# Substitutions in a minibinder against a HicB-like antitoxin

The surface that the binder covered was built around a set of β-strands, where exposed backbone and small side chains lay beside a phenylalanine, with helices and charged loops at the margins. It belonged to a HicB-like antitoxin domain-containing protein from Pseudomonadota, and the sequence used may represent one domain of that protein.

Target sequence: MRYPVLIEAGDERTAWGVVVPDLPGCFSAADTLEDALSAAEEAALAWIDAALDDGRSIPTPSAPQKIAAEASKDIRWILAYICIDPALLDDTIERVNISLPRRILARLDAQARAAGESRSSYIAHLAALG

The binder was a 64-residue miniprotein with two helices.

Starting sequence: SSEEEIRRRESRQALKNIKRQIRRHNRRLRRAGGSPEEVEELRQKLKRKFRSPAERFGYEVPEQ

A model of the two together, with the target as the first chain:
């Protein structure tokens, strides 16, 4: 899935900046364009995780013509795209079987209990921290 | 109102996102051998870039 983004180039005083218009409040900045785009993808995923945790729907990407019109308002804006793996948007439950050494499972369960979570919830929590 | 609640949530998420990114970039620079002065310069450079979208949407930039 691809979201359009608006890029503002950096200089000696300011970083590269990226805004994701379809995800309100989703921005990134970095010293290089590559890092700013990578950070925008991570910021978008974090935004989506928060929305899913809250039971909110995920905004669909806007038509490119709409975003291009926004970009034309300022010559400094560069239109580009970021990619989000569709599997990372799927909040449906899948049952899985895993095999762990008993000593490791004991540690996992102790950590889950200390956090007040089930084993499955704690595992999901660790993966989302990523 | 419902709209006000949405804006407050968006502002909190934006602030968390800004803080996380600044912290991550600074950590990367320190691990790459960046001096404290270089890390502070990067922090200020990032804060300046974040100011524009923060002002556009009424979000705050971290003071640190």
């Amino acid at each position: 899935m691809r979201y359009p983004v608006l890029i503002e180039a950096g200089d000696e005083r300011t970083a590269w900046g990226v805004v994701v218009p379809d995800l309100p409040g989703c921005f990134s900045a970095a010293d290089t364009l590559e890092d700013a785009l990578s950070a925008a993808e991570e910021a978008a995923l974090a935004w989506i995780d928060a929305a899913l945790d809250d039971g909110r729907s995920i905004p669909t990407p806007s038509a490119p013509q709409k975003i291009a019109a926004e970009a034309s308002k300022d010559i400094r804006w560069i239109l580009a795209y970021i990619c989000i793996d569709p599997a990372l948007l799927d909040d449906t439950i899948e049952r899985v079987n895993i095999s762990l050494p008993r000593r490791i499972l004991a540690r996992l369960d102790a950590q889950a209990r200390a956090a007040g979570e089930s084993r499955s919830s704690y595992i999901a929590h660790l993966a989302a921290l990523g | 109102s419902s709209e006000e609640e949405i804006r407050r949530r968006e502002s909190r998420q934006a602030l968390k996102n800004i803080k996380r990114q600044i912290r991550r970039h600074n950590r990367r620079l320190r691990r790459a051998g960046g001096s404290p002065e270089e890390v502070e310069e990067l922090r200020q450079k990032l804060k300046r870039k974040f100011r524009s979208p923060a002002e556009r949407f009424g979000y705050e930039v971290p003071e640190q």

All structures and changes in binding described here were computed, and none was measured experimentally. In the starting model, helix 1 ran along target P24, G25 and F27 to A30, while helix 2 reached from that strand to target E8, the loop around target R13, and target G17. Each design was compared with the baseline, meaning the best design up to that point. Residues belong to the binder unless they are identified as the target's.

## Design 1: R9→E/Y59→F

Predicted binding was unchanged with R9→E/Y59→F. In helix 1, R9 had rested against the similarly charged target R56, whereas E9 sat near target D54, apparently trading one repulsion for another. In the terminal loop, F59 kept the tyrosine's packing against target G25 and F27. Q13 also picked up contact with target A50.

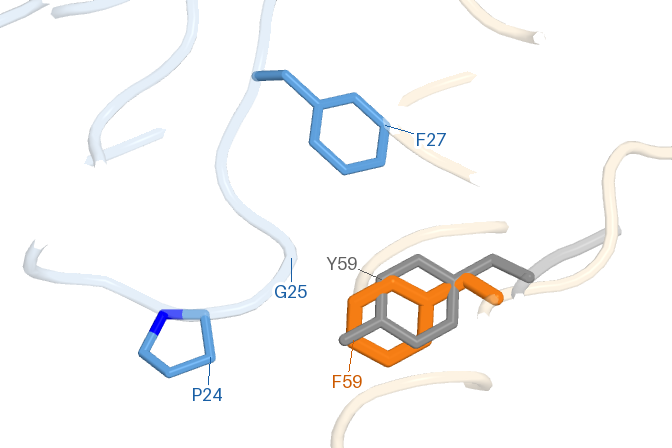
Y59→F near target P24, G25 and F27, with the old side chain in gray, the new one in orange and target residues in blue. Here and below, any dashes link polar atoms that lie close in one sampled model; the description keeps to bonds found in a majority of the models.

## Design 2: K45→M

K45→M, in helix 2, was predicted to weaken binding. The lysine had formed a salt bridge with target D31, hydrogen-bonded to the backbone of target D11 and lain along target R13 to A15. The variant could not be placed reliably, but methionine offers similar length without the charged tip, which suggested that the polar contacts mattered.

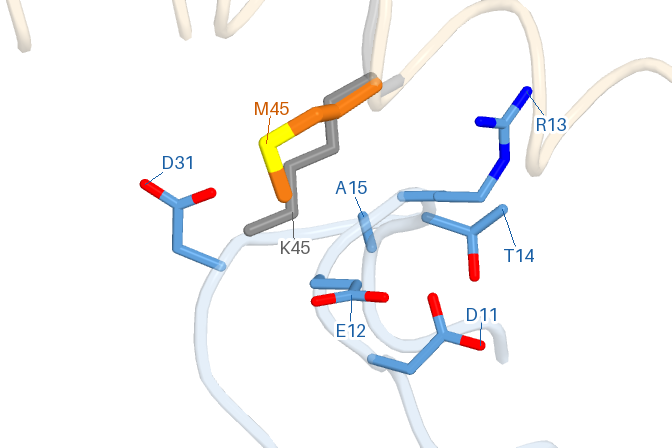
K45→M beside target D11 to A15 and D31.

## Design 3: K45→W

K45→W scored below the baseline, and its position on the target was uncertain. Tryptophan has ample surface for packing but cannot replace the salt bridge to target D31. Both substitutions at this position were consistent with a preference for a flexible, positive side chain beside these acidic loops.

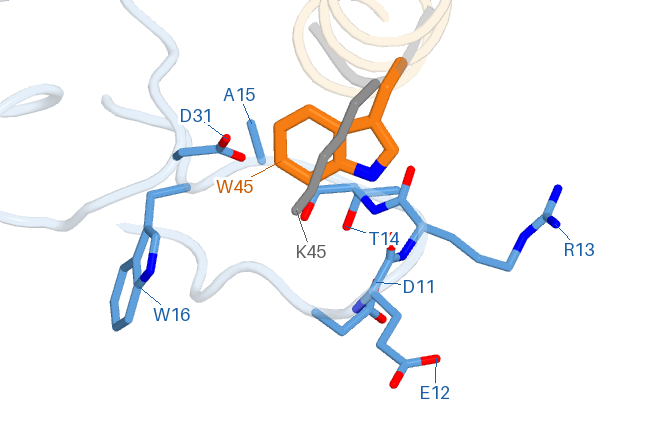
K45→W laid onto the earlier design's pose, with target D11 to W16 and D31.

## Design 4: Q21→F

Predicted affinity was lower with Q21→F. From helix 1, the glutamine had touched target S28 and hydrogen-bonded to the backbone of target F27 and A29. No dependable arrangement emerged for the variant. A phenyl ring cannot satisfy exposed backbone groups as an amide can, which probably contributed.

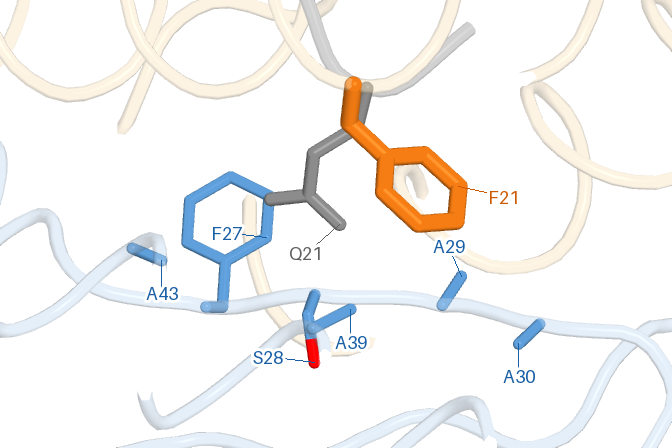
Q21→F with target F27 to A30, A39 and A43.

## Design 5: R9→E/P62→F

R9→E/P62→F scored level with the baseline. Position 9 again exchanged a like-charged neighbour, target R56, for another, target D54. Neither proline nor phenylalanine at loop position 62 engaged the target consistently. Elsewhere, L46 lost its contact with target A30, and R48 no longer sat close to the positive charge of target R13.

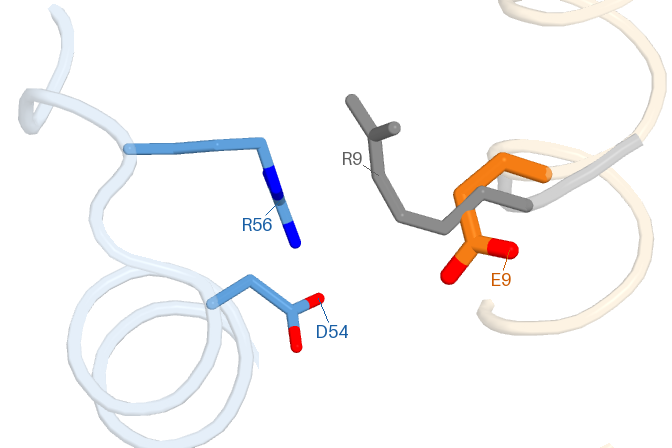
R9→E with target D54 and R56.

## Design 6: R24→V/E41→R

The R24→V/E41→R design was expected to be a stronger binder. Valine in helix 1 gave up the salt bridge from R24 to target E42, and position 41 in helix 2 had no persistent contact before or after. Binder R56 gained a salt bridge with target D74, while K45 stopped packing against target A15.

These contacts did not clearly explain the gain, and neither substitution was tested alone. Both were carried forward into the new baseline.

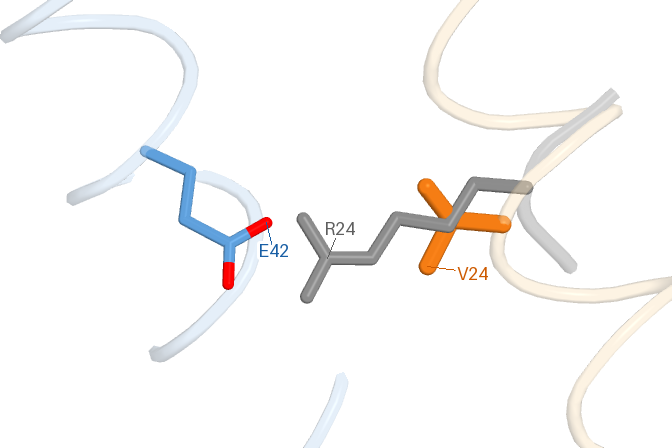
R24→V with target E42.

## Design 7: A54→L

A54→L was predicted to strengthen binding. The alanine in helix 2 had made no lasting contact, whereas leucine reached target F27, plausibly burying more of that hydrophobic ring. N17 also gained contact with target A43, and binder R56 lost a salt bridge with target E8. L54 joined V24 and R41 in the baseline.

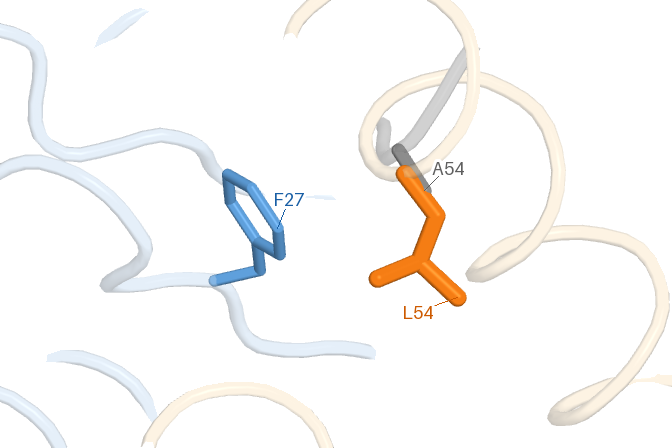
A54→L beside target F27.

## Design 8: F50→N

Predicted binding was sharply reduced by F50→N. The phenylalanine in helix 2 had covered target F27, S28 and A29, and without it the model could not settle on a binding position. The smaller, polar asparagine was presumably a poor cover for this largely nonpolar stretch of strand.

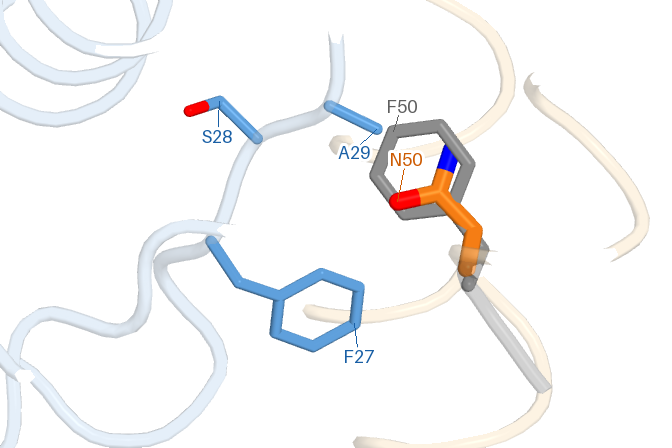
F50→N with target F27, S28 and A29.

## Design 9: P62→F

On its own, P62→F scored below the baseline. Neither residue held a stable contact with the target, so the interface offered no explanation. Removing proline may have altered the terminal loop, although no penalty had appeared when the same substitution accompanied R9→E on the starting sequence.

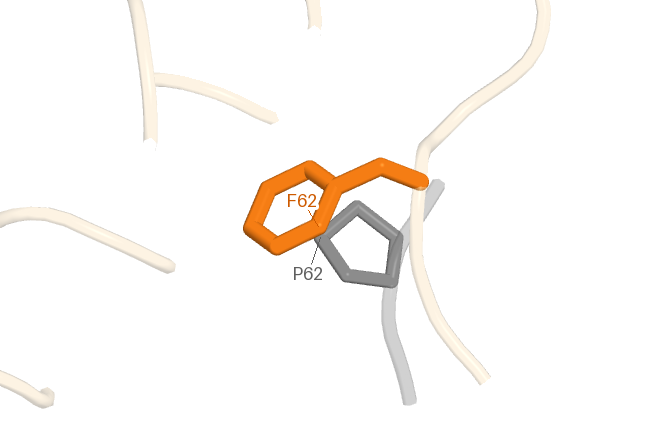
P62→F, with no target residue near enough to be drawn.

## Design 10: A14→N/H25→M

With A14→N/H25→M, predicted affinity was much lower. In helix 1, A14 had sat against target G25, and H25 had hydrogen-bonded to the backbone of target A29. The variant's placement was unreliable. Asparagine might have crowded a close approach, and methionine could not supply the histidine's hydrogen bond, but this design did not separate the two effects.

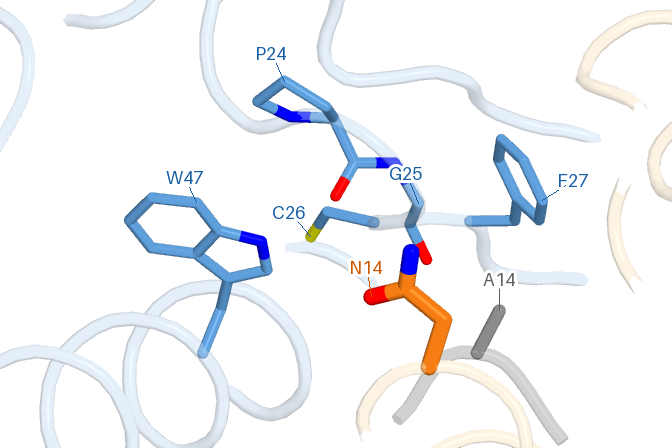
A14→N laid onto the earlier design's pose, with target P24 to F27 and W47.

## Design 11: P53→F

P53→F scored far above the baseline. Proline had touched only target F27, whereas phenylalanine spread across target E8, G17, V18, V19, F27 and W77. Binder R56 regained its salt bridge with target E8, and F57 met target W77. In exchange, N17 lost its hydrogen bond to the backbone of target F27, and L54 lost contact with that residue.

The ring probably filled space over the strands left open by target G17, which has no side chain. Replacing a proline may also have steadied helix 2. F53 was carried forward into the baseline.

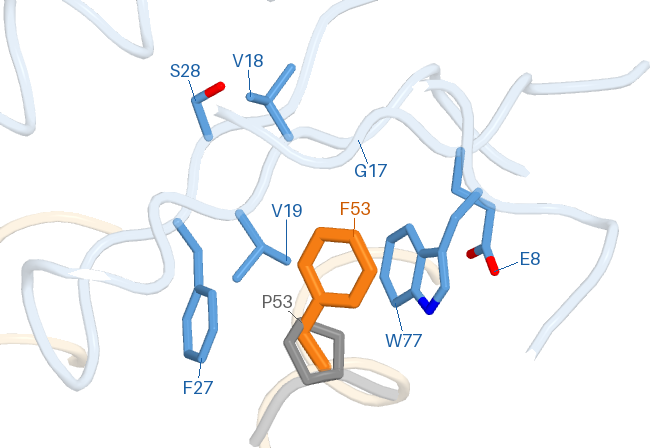
P53→F among target E8, G17 to V19, F27 and W77.

## Design 12: H25→M

H25→M alone left predicted binding essentially unchanged. The hydrogen bond to the backbone of target A29 disappeared, and methionine formed no regular contact in its place, so that bond seemed dispensable here. This cast suspicion on A14→N in design 10, though the baseline had changed in between.

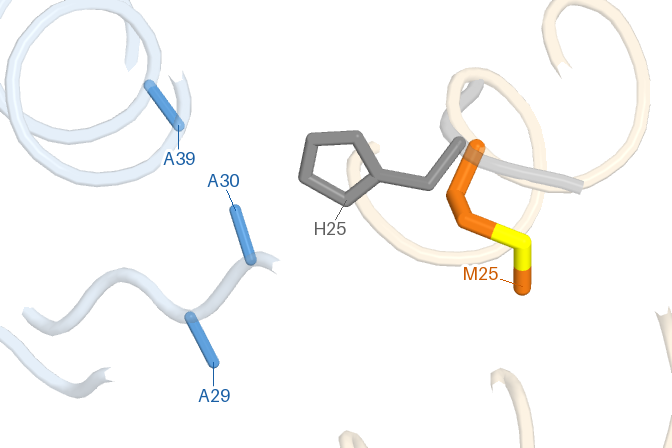
H25→M near target A29, A30 and A39.

## Design 13: H25→R/F50→Y

Predicted affinity was about the same with H25→R/F50→Y. R25 exchanged the histidine's backbone hydrogen bond for a salt bridge with target E42. Y50 still covered target F27 to A29 and added a hydrogen bond to the backbone of target A29, while Q21 left that strand for the backbone of target A39. The polar changes may have offset one another, and unlike asparagine, tyrosine preserved the aromatic packing.

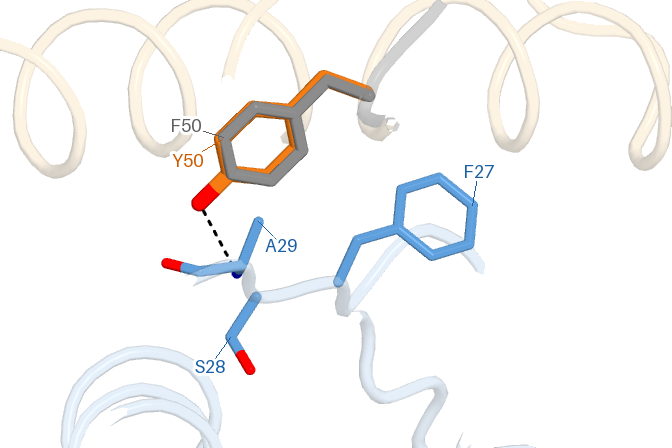
F50→Y with target F27, S28 and A29.

## Design 14: K49→F

K49→F was expected to make a much weaker binder. Phenylalanine in helix 2 still lay against target A15, G17 and A29, but it lost the salt bridge to target E8, the hydrogen bond to the backbone of target A15 and contact with target W16. Nearby, K45 rearranged along the target loop, and L42 parted from target D31. Nonpolar contact apparently could not compensate for the missing amino group.

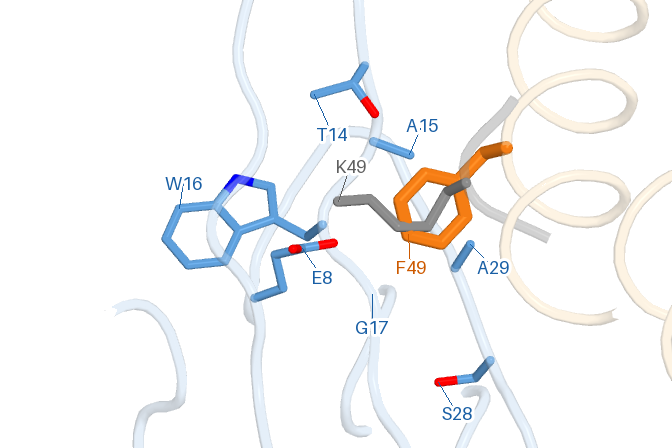
K49→F with target E8, T14 to G17, S28 and A29.

## Design 15: L46→M/F53→Y

L46→M/F53→Y scored about the same as the baseline. In helix 2, M46 kept the leucine's contact with target A29 but not with target A30. Y53 hydrogen-bonded to target E8 and retained most of the ring's packing, which may have been enough to hold the interface. Contacts from H25 to target A29, R48 to target T14 and F57 to target W77 were lost.

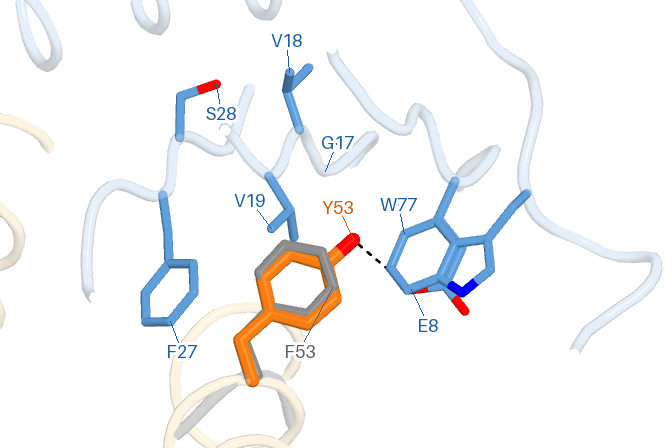
F53→Y among target E8, G17 to V19, F27 and W77.

## Design 16: R31→E/P62→F

R31→E/P62→F was predicted neither to strengthen nor to weaken binding. Position 31 in helix 1 and position 62 in the loop had no sustained target contact before or after, and F57 lost contact with target W77. The contacts did not show why P62→F was tolerated here but not in design 9.

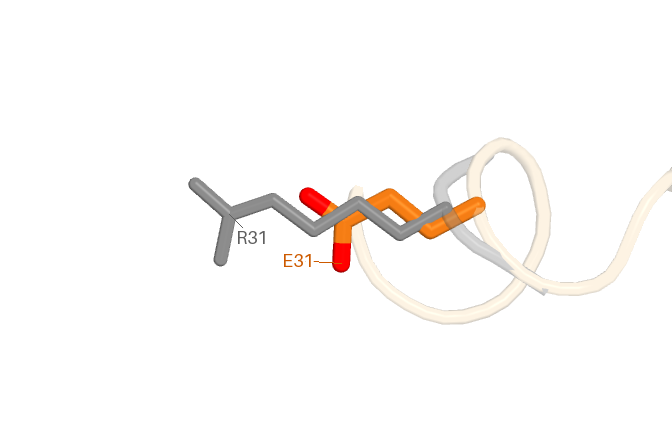
R31→E, with no target residue close enough to appear.

## Design 17: L46→Y

Predicted binding held steady with L46→Y. Leucine had rested on target A29 and A30, whereas tyrosine lay against target A15, A30 and D31 and hydrogen-bonded to the last of these. That gain may have been cancelled nearby, since K45 lost its salt bridge to target D31, L42 lost contact with the same residue, and R48 left target T14.

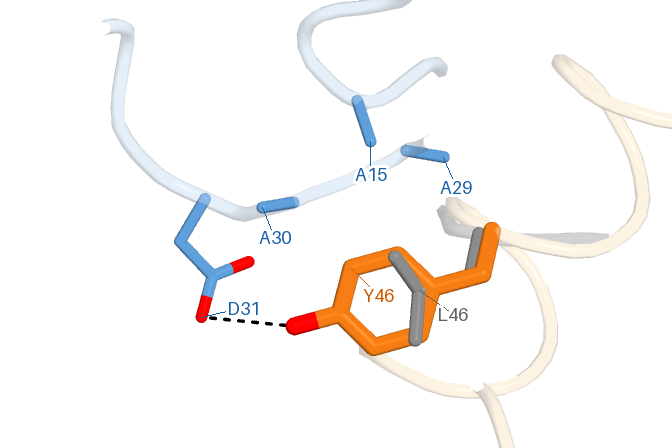
L46→Y with target A15 and A29 to D31.

## Design 18: F53→Y

F53→Y by itself scored on a par with the baseline. Tyrosine hydrogen-bonded to target E8 and stayed against target G17, V19, F27 and W77, but no longer touched target V18. F57 again lost contact with target W77. The shared aromatic ring seemed to be what mattered, with no net benefit from the hydroxyl.

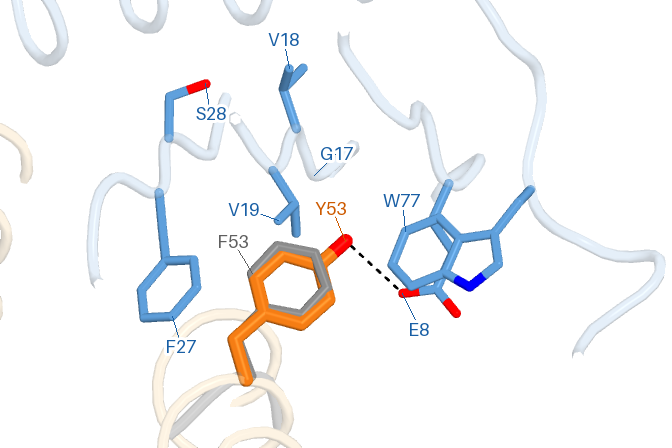
F53→Y with target E8, G17 to V19, F27 and W77.

## Design 19: L15→Q

L15→Q made no appreciable difference to predicted affinity. Neither side chain at this helix 1 position was in regular contact with the target, which probably explained why a polar replacement was tolerated. The baseline was retained.

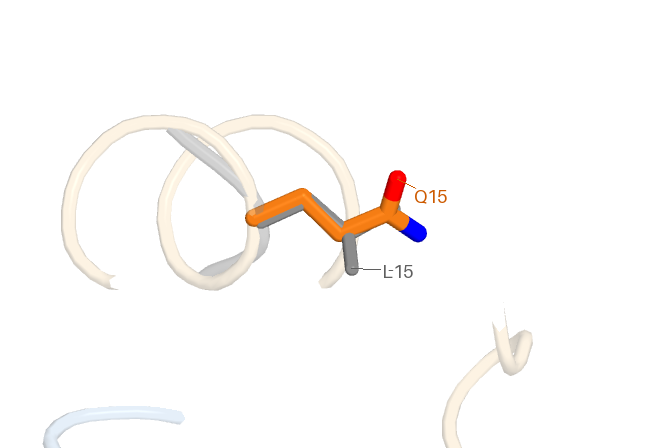
L15→Q, with no target residue within drawing range.

## The design carrying R24→V/E41→R/P53→F/A54→L

Design 11 was the best overall, combining P53→F with the substitutions from designs 6 and 7. Its predicted affinity was far higher than that of the starting sequence, and its interface was modelled with confidence. In that model, R41 hydrogen-bonded to the backbone of target E12, while V24 and L54 had no consistent target contact.

Final sequence: SSEEEIRRRESRQALKNIKRQIRVHNRRLRRAGGSPEEVERLRQKLKRKFRSFLERFGYEVPEQ

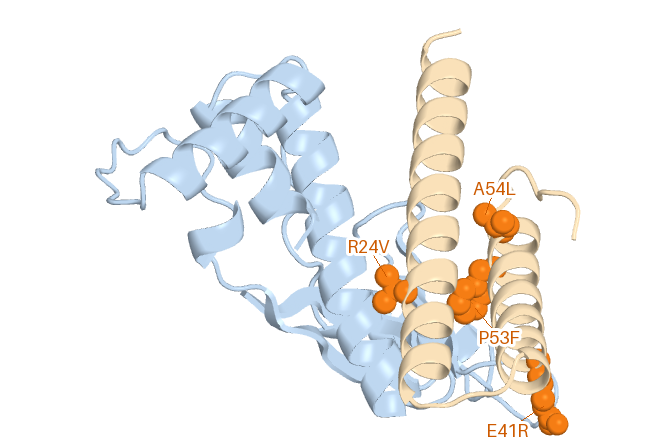
The whole final complex, with the target in pale blue, the binder in pale orange and side chains that differ from the start as orange spheres.

## What this target wants from a binder

The predictions favored aromatic cover over the strands around target F27. Phenylalanine or tyrosine suited position 53, reaching toward target G17, V19 and W77. Position 50 suited phenylalanine and accepted tyrosine alongside H25→R, while F57 and Y59 extended the patch. Leucine was preferred to alanine at position 54, at least before F53 was present.

Around that patch, the predictions favored specific polar partners: lysine at 49 for target E8, lysine at 45 for target D31 and the neighbouring loop backbone, and glutamine at 21 for exposed target backbone. A small residue at 14, facing target G25, seemed prudent, though it was never tested alone. V24 and R41 were favored as a pair, and positions 9, 15, 25 and 46 showed room for variation.

The changes to avoid, by these predictions, were hydrophobic replacements for Q21, K45 or K49, a small polar residue at 50, and proline in place of the aromatic ring at 53.